Designing an antibody against a Bradyrhizobium DUF6894 protein

This site poses a problem of mixed chemistry. Its helices, strands and loops set greasy and aromatic side chains among many acidic ones and a few arginines, so a binder must cover nonpolar surface without stranding charged groups away from water. The target is a DUF6894 family protein from Bradyrhizobium, possibly just one domain of it, and the binder is an antibody Fv. All structures and binding effects here are computed predictions, and none has been measured.

Target sequence: CYSMPEPYFMRYFFHIEHDEAMSVDREGTEFATQLEADDYGARIASEIGMDDGDYTNSVVLVVDAKRQVVTRHPVYRRLSS

Starting design: VH: QVQLVQSGAEVKKPGASVKVSCKASGYDPFIIILHWVRQAPGQGLEWIGKILPLFGIAHFNQKFEDRATLTVDRSTSTVYMELSSLRSEDTAVYYCAKLSPDNGDYWGQGTTVTVSS VL: DIQMTQSPSSLSASVGDRVTITCRTSGNINKNLAWYQQKPGKAPKLLIYNADNLADAVPSRFSGSGSGTDYTLTISSLQPEDFATYYCQHNKKNKVTFGGGTKVEIK

Co-folded model of the target and the binder:
């Protein structure tokens, strides 16, 4: 079996699903691990929620190069106490 | 340390366009929502618009909607604000900013745009 | 669009004074309001977010309150470094509005 001396990067895509519509990340971003891509998706959702835009009921989808949904990150809307 | 670094000062004639760049260092510019705010001499803060750079989704103050454009160049990790049909009242300092409280807000150093005949 | 009316437009106060600045909105913004401080020649700095949450590294003499259409920034004991212009800011429905500003001057 061939050994690979360098890290293997995979491309992941980050889409926003809201109100039955999709905003599509056409270019994607490379990550060494799925965990890093998932964390990046979570950070995107957090940033959107903190901005308090009109993204109520939005979800950030983390999608791999094979078009498989790896995880979903609901946009957390910051609520005042 | 996170920094937003903007392009240098511009002097323009009325009717021209200006394009101001904003580049993040120490932080991924694509996971932030980047705002553009201007301030004319001796005046208050005026919001121009914002962009979600990963998606290219922009929202604008209605006042600027027909003259302002926000774009991103993902290869250089740079966001651009372009304002067309310049008038003397567009003379201001233009800021890019991350306005969310998570890890604090960050502001570029400002770009002075002077519009004079 | 939400209109933001900030008052007063300027005030003079002495070190140690309690200072109160108000921001009124044309419609309910559900505490989606921030307060910024700006010193001459510098970019603004966040003080308060979501009406009443103190931003990191901001002195506890600053506080925010309010709900609905009426919001207040309070400086409990004015210090020489608090001499600045203060802005309220609202971010909702993908629009941002700043108040007209309040310039705080030392007597």
């Amino acid at each position: 079996c061939y050994s690979m001396p360098e890290p293997y990067f995979m491309r992941y895509f980050f889409h926003i699903e809201h109100d039955e519509a999709m905003s599509v990340d056409r270019e994607g971003t490379e990550f060494a691990t799925q965990l890093e891509a998932d964390d990046y998706g979570a950070r995107i959702a957090s940033e959107i929620g903190m901005d308090d835009g009109d993204y109520t009921n939005s979800v950030v989808l983390v999608v791999d190069a094979k078009r498989q949904v790896v995880t979903r990150h609901p946009v957390y809307r910051r609520l005042s106490s | 340390q996170v920094q937003l670094v903007q392009s240098g000062a511009e002097v323009k004639k009325p009717g021209a366009s200006v394009k101001v760049s904003c580049k993040a260092s120490g932080y991924d510019p694509f996971i932030i929502i980047l705002h553009w705010v201007r301030q004319a001499p001796g005046q208050g803060l005026e919001w121009i618009g914002k962009i979600l750079p990963l998606f290219g989704i922009a929202h604008f103050n209605q006042k600027f909607e027909d003259r302002a454009t926000l774009t991103v160049d993902r290869s250089t990790s740079t966001v651009y604000m372009e304002l067309s049909s310049l008038r003397s009242e567009d003379t201001a300092v233009y800021y890019c900013a991350k306005l969310s409280p998570d890890n604090g807000d960050y502001w570029g150093q400002g770009t002075t745009v002077t519009v004079s005949s | 669009d939400i209109q933001m009316t900030q008052s007063p437009s300027s005030l003079s106060a002495s070190v140690g004074d309690r200072v109160t600045i108000t921001c009124r909105t044309s419609g309910n913004i559900n505490k989606n309001l921030a307060w910024y401080q700006q010193k001459p020649g510098k970019a603004p700095k966040l003080l308060i977010y979501n009406a009443d949450n103190l931003a990191d590294a901001v002195p506890s003499r600053f506080s925010g309150s309010g709900s609905g259409t009426d919001y207040t920034l309070t400086i409990s004991s004015l210090q020489p470094e608090d001499f600045a212009t203060y802005y309220c800011q609202h971010n909702k429905k993908n629009k941002v509005t700043f108040g007209g500003g309040t310039k705080v001057e030392i007597k």

Binder residues are marked HC for heavy chain or LC for light chain, and unmarked residues belong to the target. Numbering runs sequentially along each chain. Each variant is built on the working design, the best so far, and compared with it.

Q: HC Ile31, in CDR-H1, rests against Tyr40, Arg43 and Ile44 on a target helix. Is HC Ile31Lys harmful or helpful to the complex?

A: Harmful, the prediction says. The lysine keeps only its contact with Tyr40. A positive charge probably makes a poor neighbour for Arg43 and nonpolar Ile44.

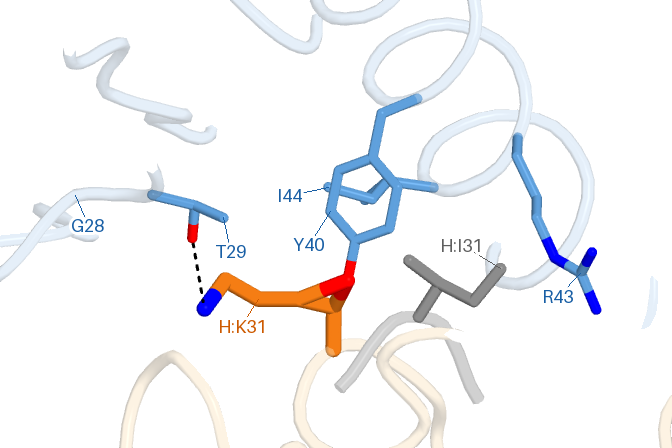
HC Ile31Lys near target Tyr40, Arg43 and Ile44, with the old side chain gray, the new one orange and target residues blue. These views use one predicted model apiece and draw its polar contacts as dashes; the text follows the consensus of the predictions, so the two can differ.

Q: Next door, HC Ile32 only grazes Glu47. What verdict would you give HC Ile32Arg?

A: Strongly unfavourable, with predicted binding falling far. The variant cannot be placed reliably on the target, so no contacts explain the drop. Perhaps the isoleucine supports the shape of its own loop.

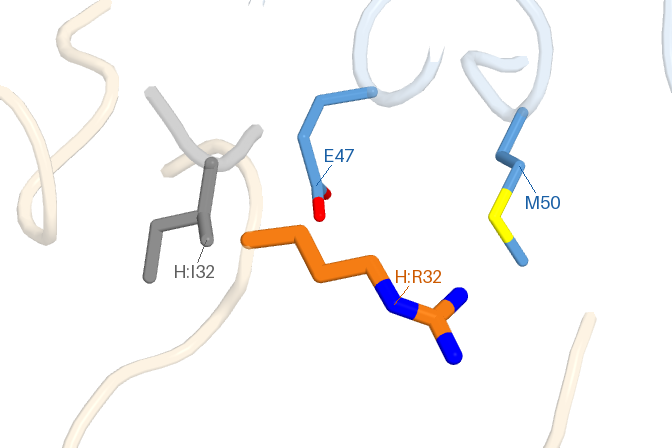
HC Ile32Arg with target Glu47 and Met50.

Q: HC Ile33 lies against Ile48 and Asp51, while LC Asn91, in CDR-L3, hydrogen-bonds to the Asp51 backbone. Do HC Ile33Tyr and LC Asn91Tyr leave binding better or worse?

A: Worse, as modelled. HC Tyr33 touches Asp51 and Tyr55 but leaves Ile48, and LC Tyr91 gives up the hydrogen bond, merely brushing Arg77. The rings may be too bulky around Asp51, though either change could be responsible.

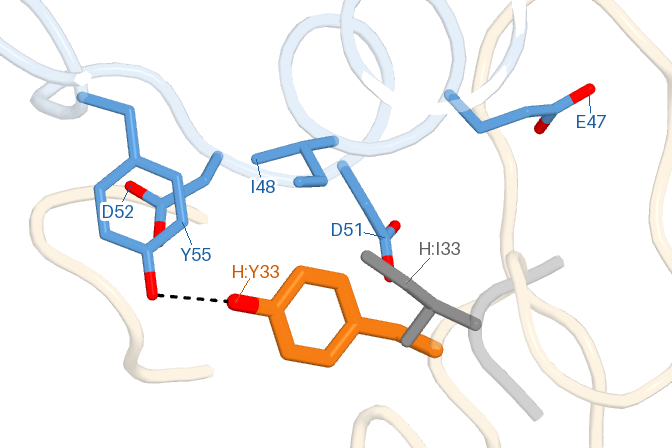
HC Ile33Tyr with target Ile48, Asp51 and Tyr55.

Q: In CDR-H2, HC Leu52 meets Tyr55, and HC Phe55 nestles against Phe14, His15, Ile16 and Ile44. Would HC Leu52Ser with HC Phe55Glu compromise the binder's hold?

A: Yes, severely in the prediction, and no dependable pose emerges. Together the changes strip away nonpolar surface and aim a charge at a greasy patch, which probably makes burial costly.

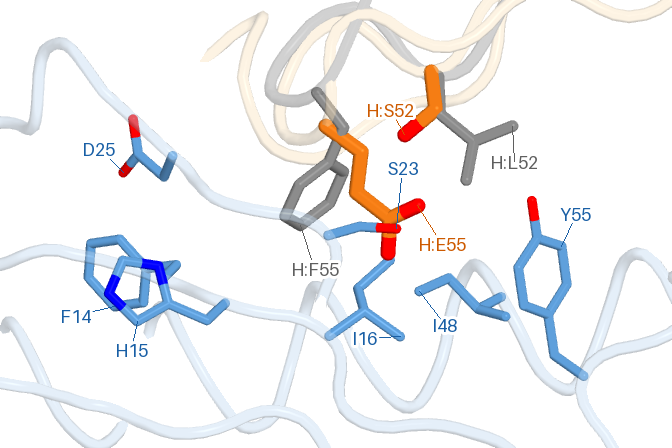
HC Leu52Ser and HC Phe55Glu, laid onto the earlier design's pose, with target Phe14, Ile16, Ile48 and Tyr55.

Q: In CDR-H3, HC Ser100 hydrogen-bonds to Glu47 and HC Asp102 touches Met50. Is a variant with HC Ser100Asp and HC Asp102Asn worth synthesizing for tighter binding?

A: No, it is expected to bind worse. HC Asp100 lies against Met50, displaced from which is HC Pro101, and HC Asn102 bonds to the Arg78 backbone. Putting an acid near Glu47 may cause repulsion, but the two changes are not tested separately.

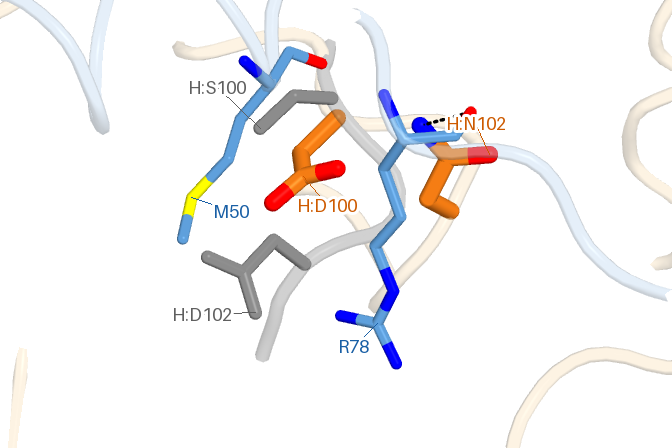
HC Ser100Asp and HC Asp102Asn with target Met50 and Arg78, the old binder laid onto the new pose.

Q: HC Ile31 still rests on Tyr40, Arg43 and Ile44, and LC Asn50, in CDR-L2, leans on Arg78. How does HC Ile31Tyr with LC Asn50Val compare with the working design?

A: It probably matches it in predicted binding, and is not kept. HC Tyr31 finds no lasting partner, LC Val50 skims Ser80, and HC Asp28 loses its hydrogen bond to Tyr40. The contacts do not explain why these losses cost so little.

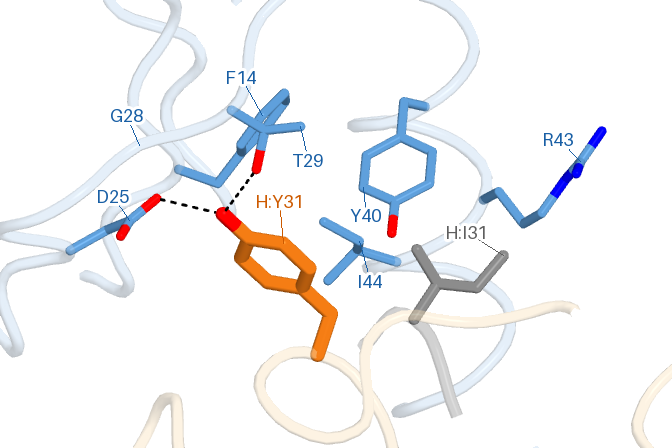
HC Ile31Tyr with target Tyr40, Arg43 and Ile44.

Q: HC Phe55 sits against Phe14, His15, Ile16 and Ile44, and HC Ser100 bonds to Glu47. Are HC Phe55Trp and HC Ser100Ala together harmful or helpful?

A: Helpful, by the prediction, and both enter the working design. The tryptophan hydrogen-bonds to the Phe14 backbone and extends to Ser23, Val24 and Ile48, while the alanine has no steady partner. A larger ring with its own hydrogen-bond donor plausibly suits this hollow between strands and helix, although the gain belongs to the pair.

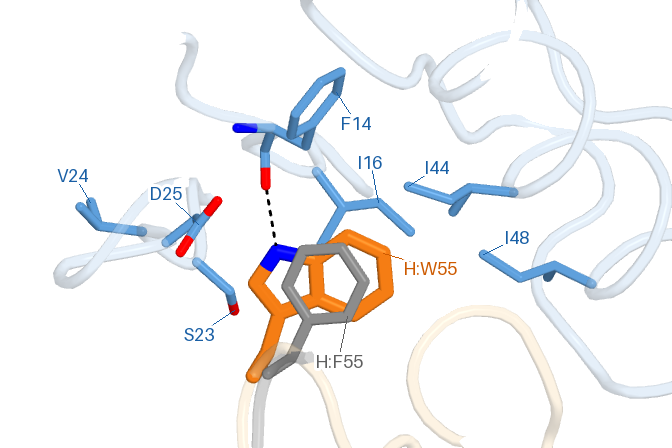
HC Phe55Trp with target Phe14, Ile16, Ser23, Val24, Ile44 and Ile48.

Q: HC Asp102 now touches Met50 and forms a salt bridge with Arg78. What verdict would you give HC Asp102Glu?

A: Neutral, since computed binding is about flat, and the aspartate stays. The longer glutamate only brushes both residues. The salt bridge may be worth little, as is common for charge pairs exposed to water.

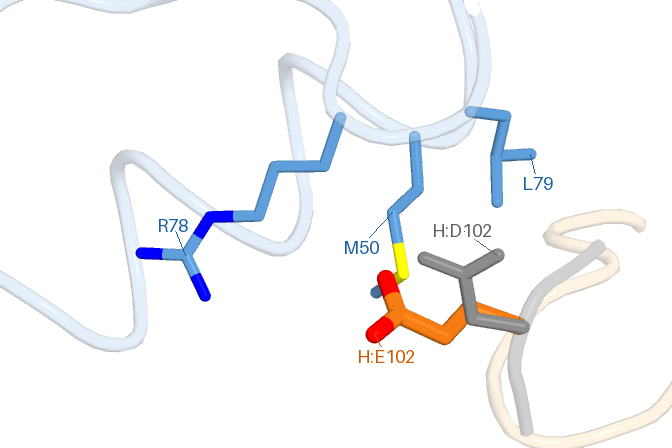
HC Asp102Glu with target Met50, Arg78 and Leu79.

Q: In the working design, LC Asn50 lies against Ser80. Does LC Asn50Thr leave binding better or worse?

A: Neither, as predicted binding looks about equal, and the asparagine remains. The threonine makes no lasting contact, which suggests this position adds little.

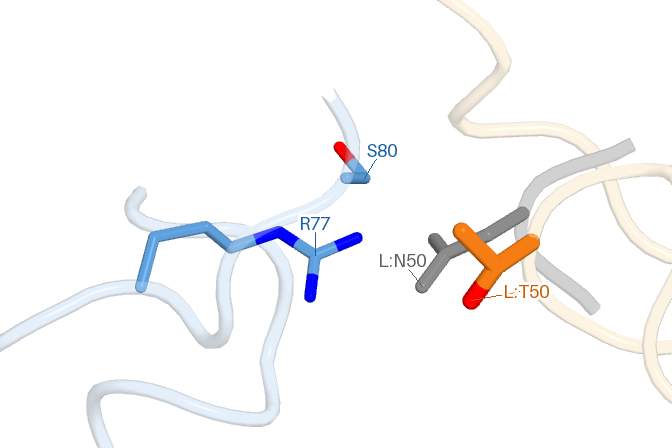
LC Asn50Thr with target Arg77 and Ser80.

Q: HC Leu54 now contacts only Asp25, and LC Lys92 has no steady partner. Would HC Leu54Arg with LC Lys92Glu compromise the hold?

A: Unlikely: the hold is predicted to tighten, and both changes are carried forward. The arginine forms a salt bridge with Asp25, hydrogen-bonds to Thr29 and Tyr40, and lies along Phe14. LC Glu92 just grazes Asp54. Arginine's long stem and charged tip seem suited to this aromatic and acidic corner, but this variant cannot divide the credit.

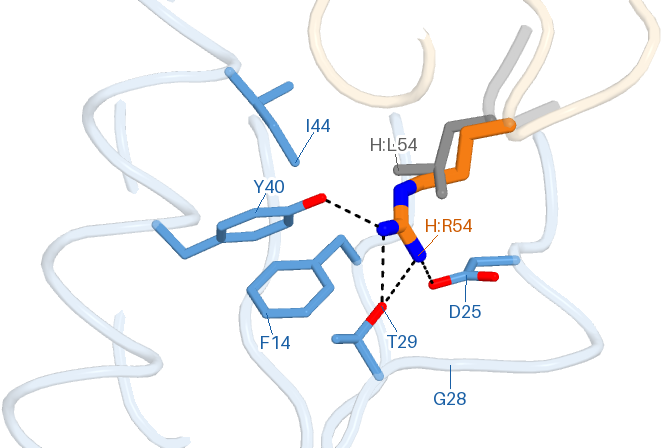
HC Leu54Arg with target Phe14, Asp25, Thr29 and Tyr40.

Q: HC Pro101 rests on Met50, while LC Asn50 now bonds to the Arg78 backbone and touches Leu79. Is HC Pro101Asn with LC Asn50Ser worth synthesizing for tighter binding?

A: Probably not, because modelled binding looks unchanged, and the working design stands. HC Asn101 still meets Met50, and LC Ser50 only skims Arg78 and Ser80. Both positions appear tolerant.

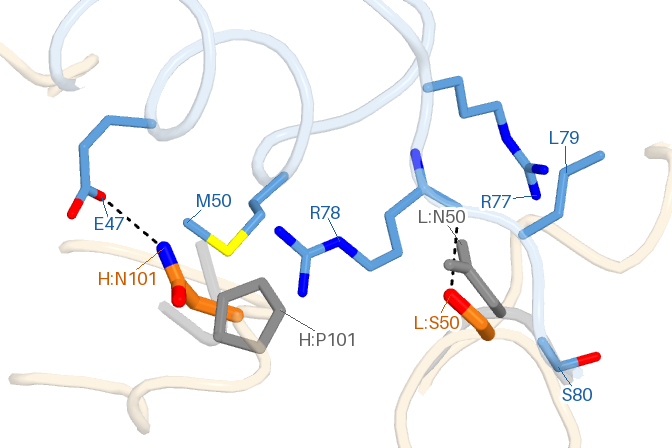
HC Pro101Asn and LC Asn50Ser with target Met50, Arg78, Leu79 and Ser80.

Q: HC Arg54 engages Phe14, Asp25, Thr29 and Tyr40, and the backbone of LC Asn30, in CDR-L1, hydrogen-bonds to Arg77. How does HC Arg54Leu with LC Asn30Tyr compare with the working design?

A: It is predicted to underperform. The leucine reaches only Asp25, and the tyrosine has no steady contact. Losing the arginine's polar bonds is a likely cause, though the LC change may contribute.

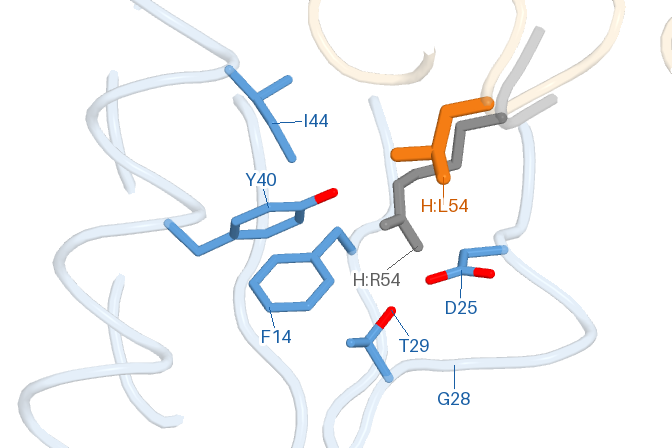
HC Arg54Leu with target Phe14, Asp25, Thr29 and Tyr40.

Q: LC Asn94, in CDR-L3, makes only glancing contact with Asp52. Is LC Asn94Arg harmful or helpful?

A: Helpful, according to the prediction, and it joins the working design. The arginine hydrogen-bonds to His18 and lies against Asp54 and Tyr55, while its backbone bonds to Asp54. Its length and positive charge probably let it use an acidic edge that asparagine hardly reaches.

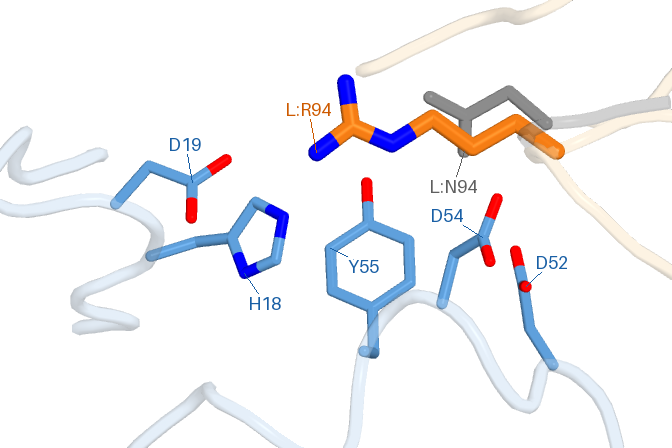
LC Asn94Arg with target His18, Asp52, Asp54 and Tyr55.

Q: HC Arg54 still lies along Phe14, with its salt bridge to Asp25 and hydrogen bonds to Thr29 and Tyr40. What verdict would you give HC Arg54Trp?

A: Unfavourable, as computed binding goes down. The tryptophan touches all those residues and Ile44 too, but makes none of the polar bonds, and HC Tyr27 loses its bond to Glu47. This change is made alone, so it suggests that bulk cannot replace arginine's charge and hydrogen bonding here.

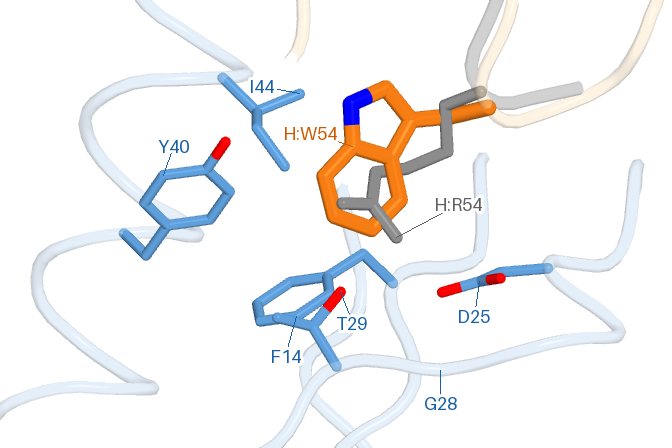
HC Arg54Trp with target Phe14, Asp25, Thr29, Tyr40 and Ile44.

Q: HC Ile33 continues to lie against Ile48 and Asp51. Does HC Ile33Asn leave binding better or worse?

A: Worse, in the prediction. The asparagine gains a hydrogen bond to Asp51 but leaves Ile48, and the backbone bonds from LC Lys93 and LC Arg94 to Asp54 disappear. Like tyrosine earlier, it gives up Ile48, so that nonpolar contact probably matters more than the added bond.

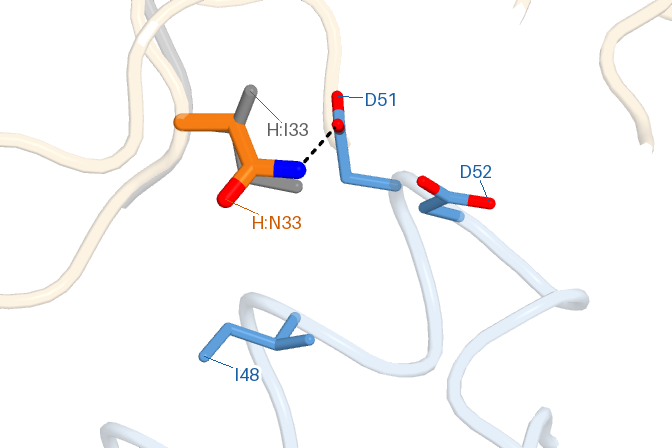
HC Ile33Asn with target Ile48, Asp51 and Asp52.

The best design overall carries HC Leu54Arg, HC Phe55Trp, HC Ser100Ala, LC Lys92Glu and LC Asn94Arg. It is predicted to bind far better than the starting design, and its interface is modelled with confidence.

Final design: VH: QVQLVQSGAEVKKPGASVKVSCKASGYDPFIIILHWVRQAPGQGLEWIGKILPRWGIAHFNQKFEDRATLTVDRSTSTVYMELSSLRSEDTAVYYCAKLAPDNGDYWGQGTTVTVSS VL: DIQMTQSPSSLSASVGDRVTITCRTSGNINKNLAWYQQKPGKAPKLLIYNADNLADAVPSRFSGSGSGTDYTLTISSLQPEDFATYYCQHNEKRKVTFGGGTKVEIK

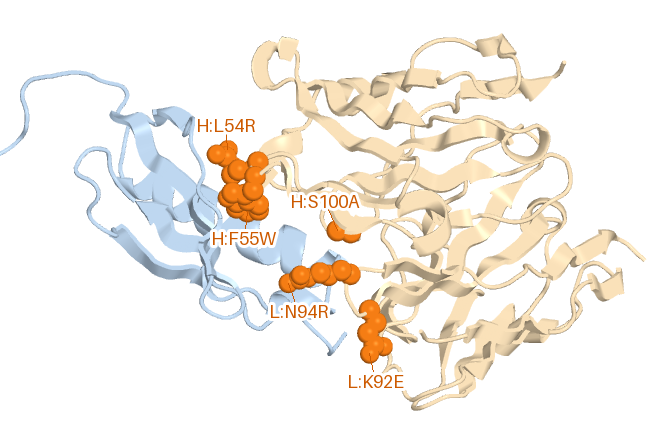
The whole final complex, with the target pale blue, the binder pale orange and side chains that differ from the start as orange spheres.

What does this target want from a binder? The predictions favour a nonpolar centre with long, positive side chains at its acidic edges. The centre takes a large aromatic at HC position 55, with tryptophan covering Phe14, Ile16, Ile44 and Ile48, and a compact nonpolar residue at HC position 33, against Ile48. At the edges, arginine suits HC position 54, beside Asp25, Thr29 and Tyr40, and LC position 94, beside His18, Asp54 and Tyr55. HC Tyr27 and HC Lys98 bond to Glu47, and HC His35 and LC Asn91 to Asp51, in both the starting and final designs, though their separate contributions are untested. LC position 50 and HC positions 101 and 102 accept some substitutions with little predicted effect.

The predictions disfavour lysine at HC position 31, arginine at HC position 32, asparagine at HC position 33, and trading HC Arg54 for mere bulk. Paired changes also caution against making HC positions 52 and 55 polar, crowding Asp51 with tyrosines, and placing an acid at HC position 100, near Glu47.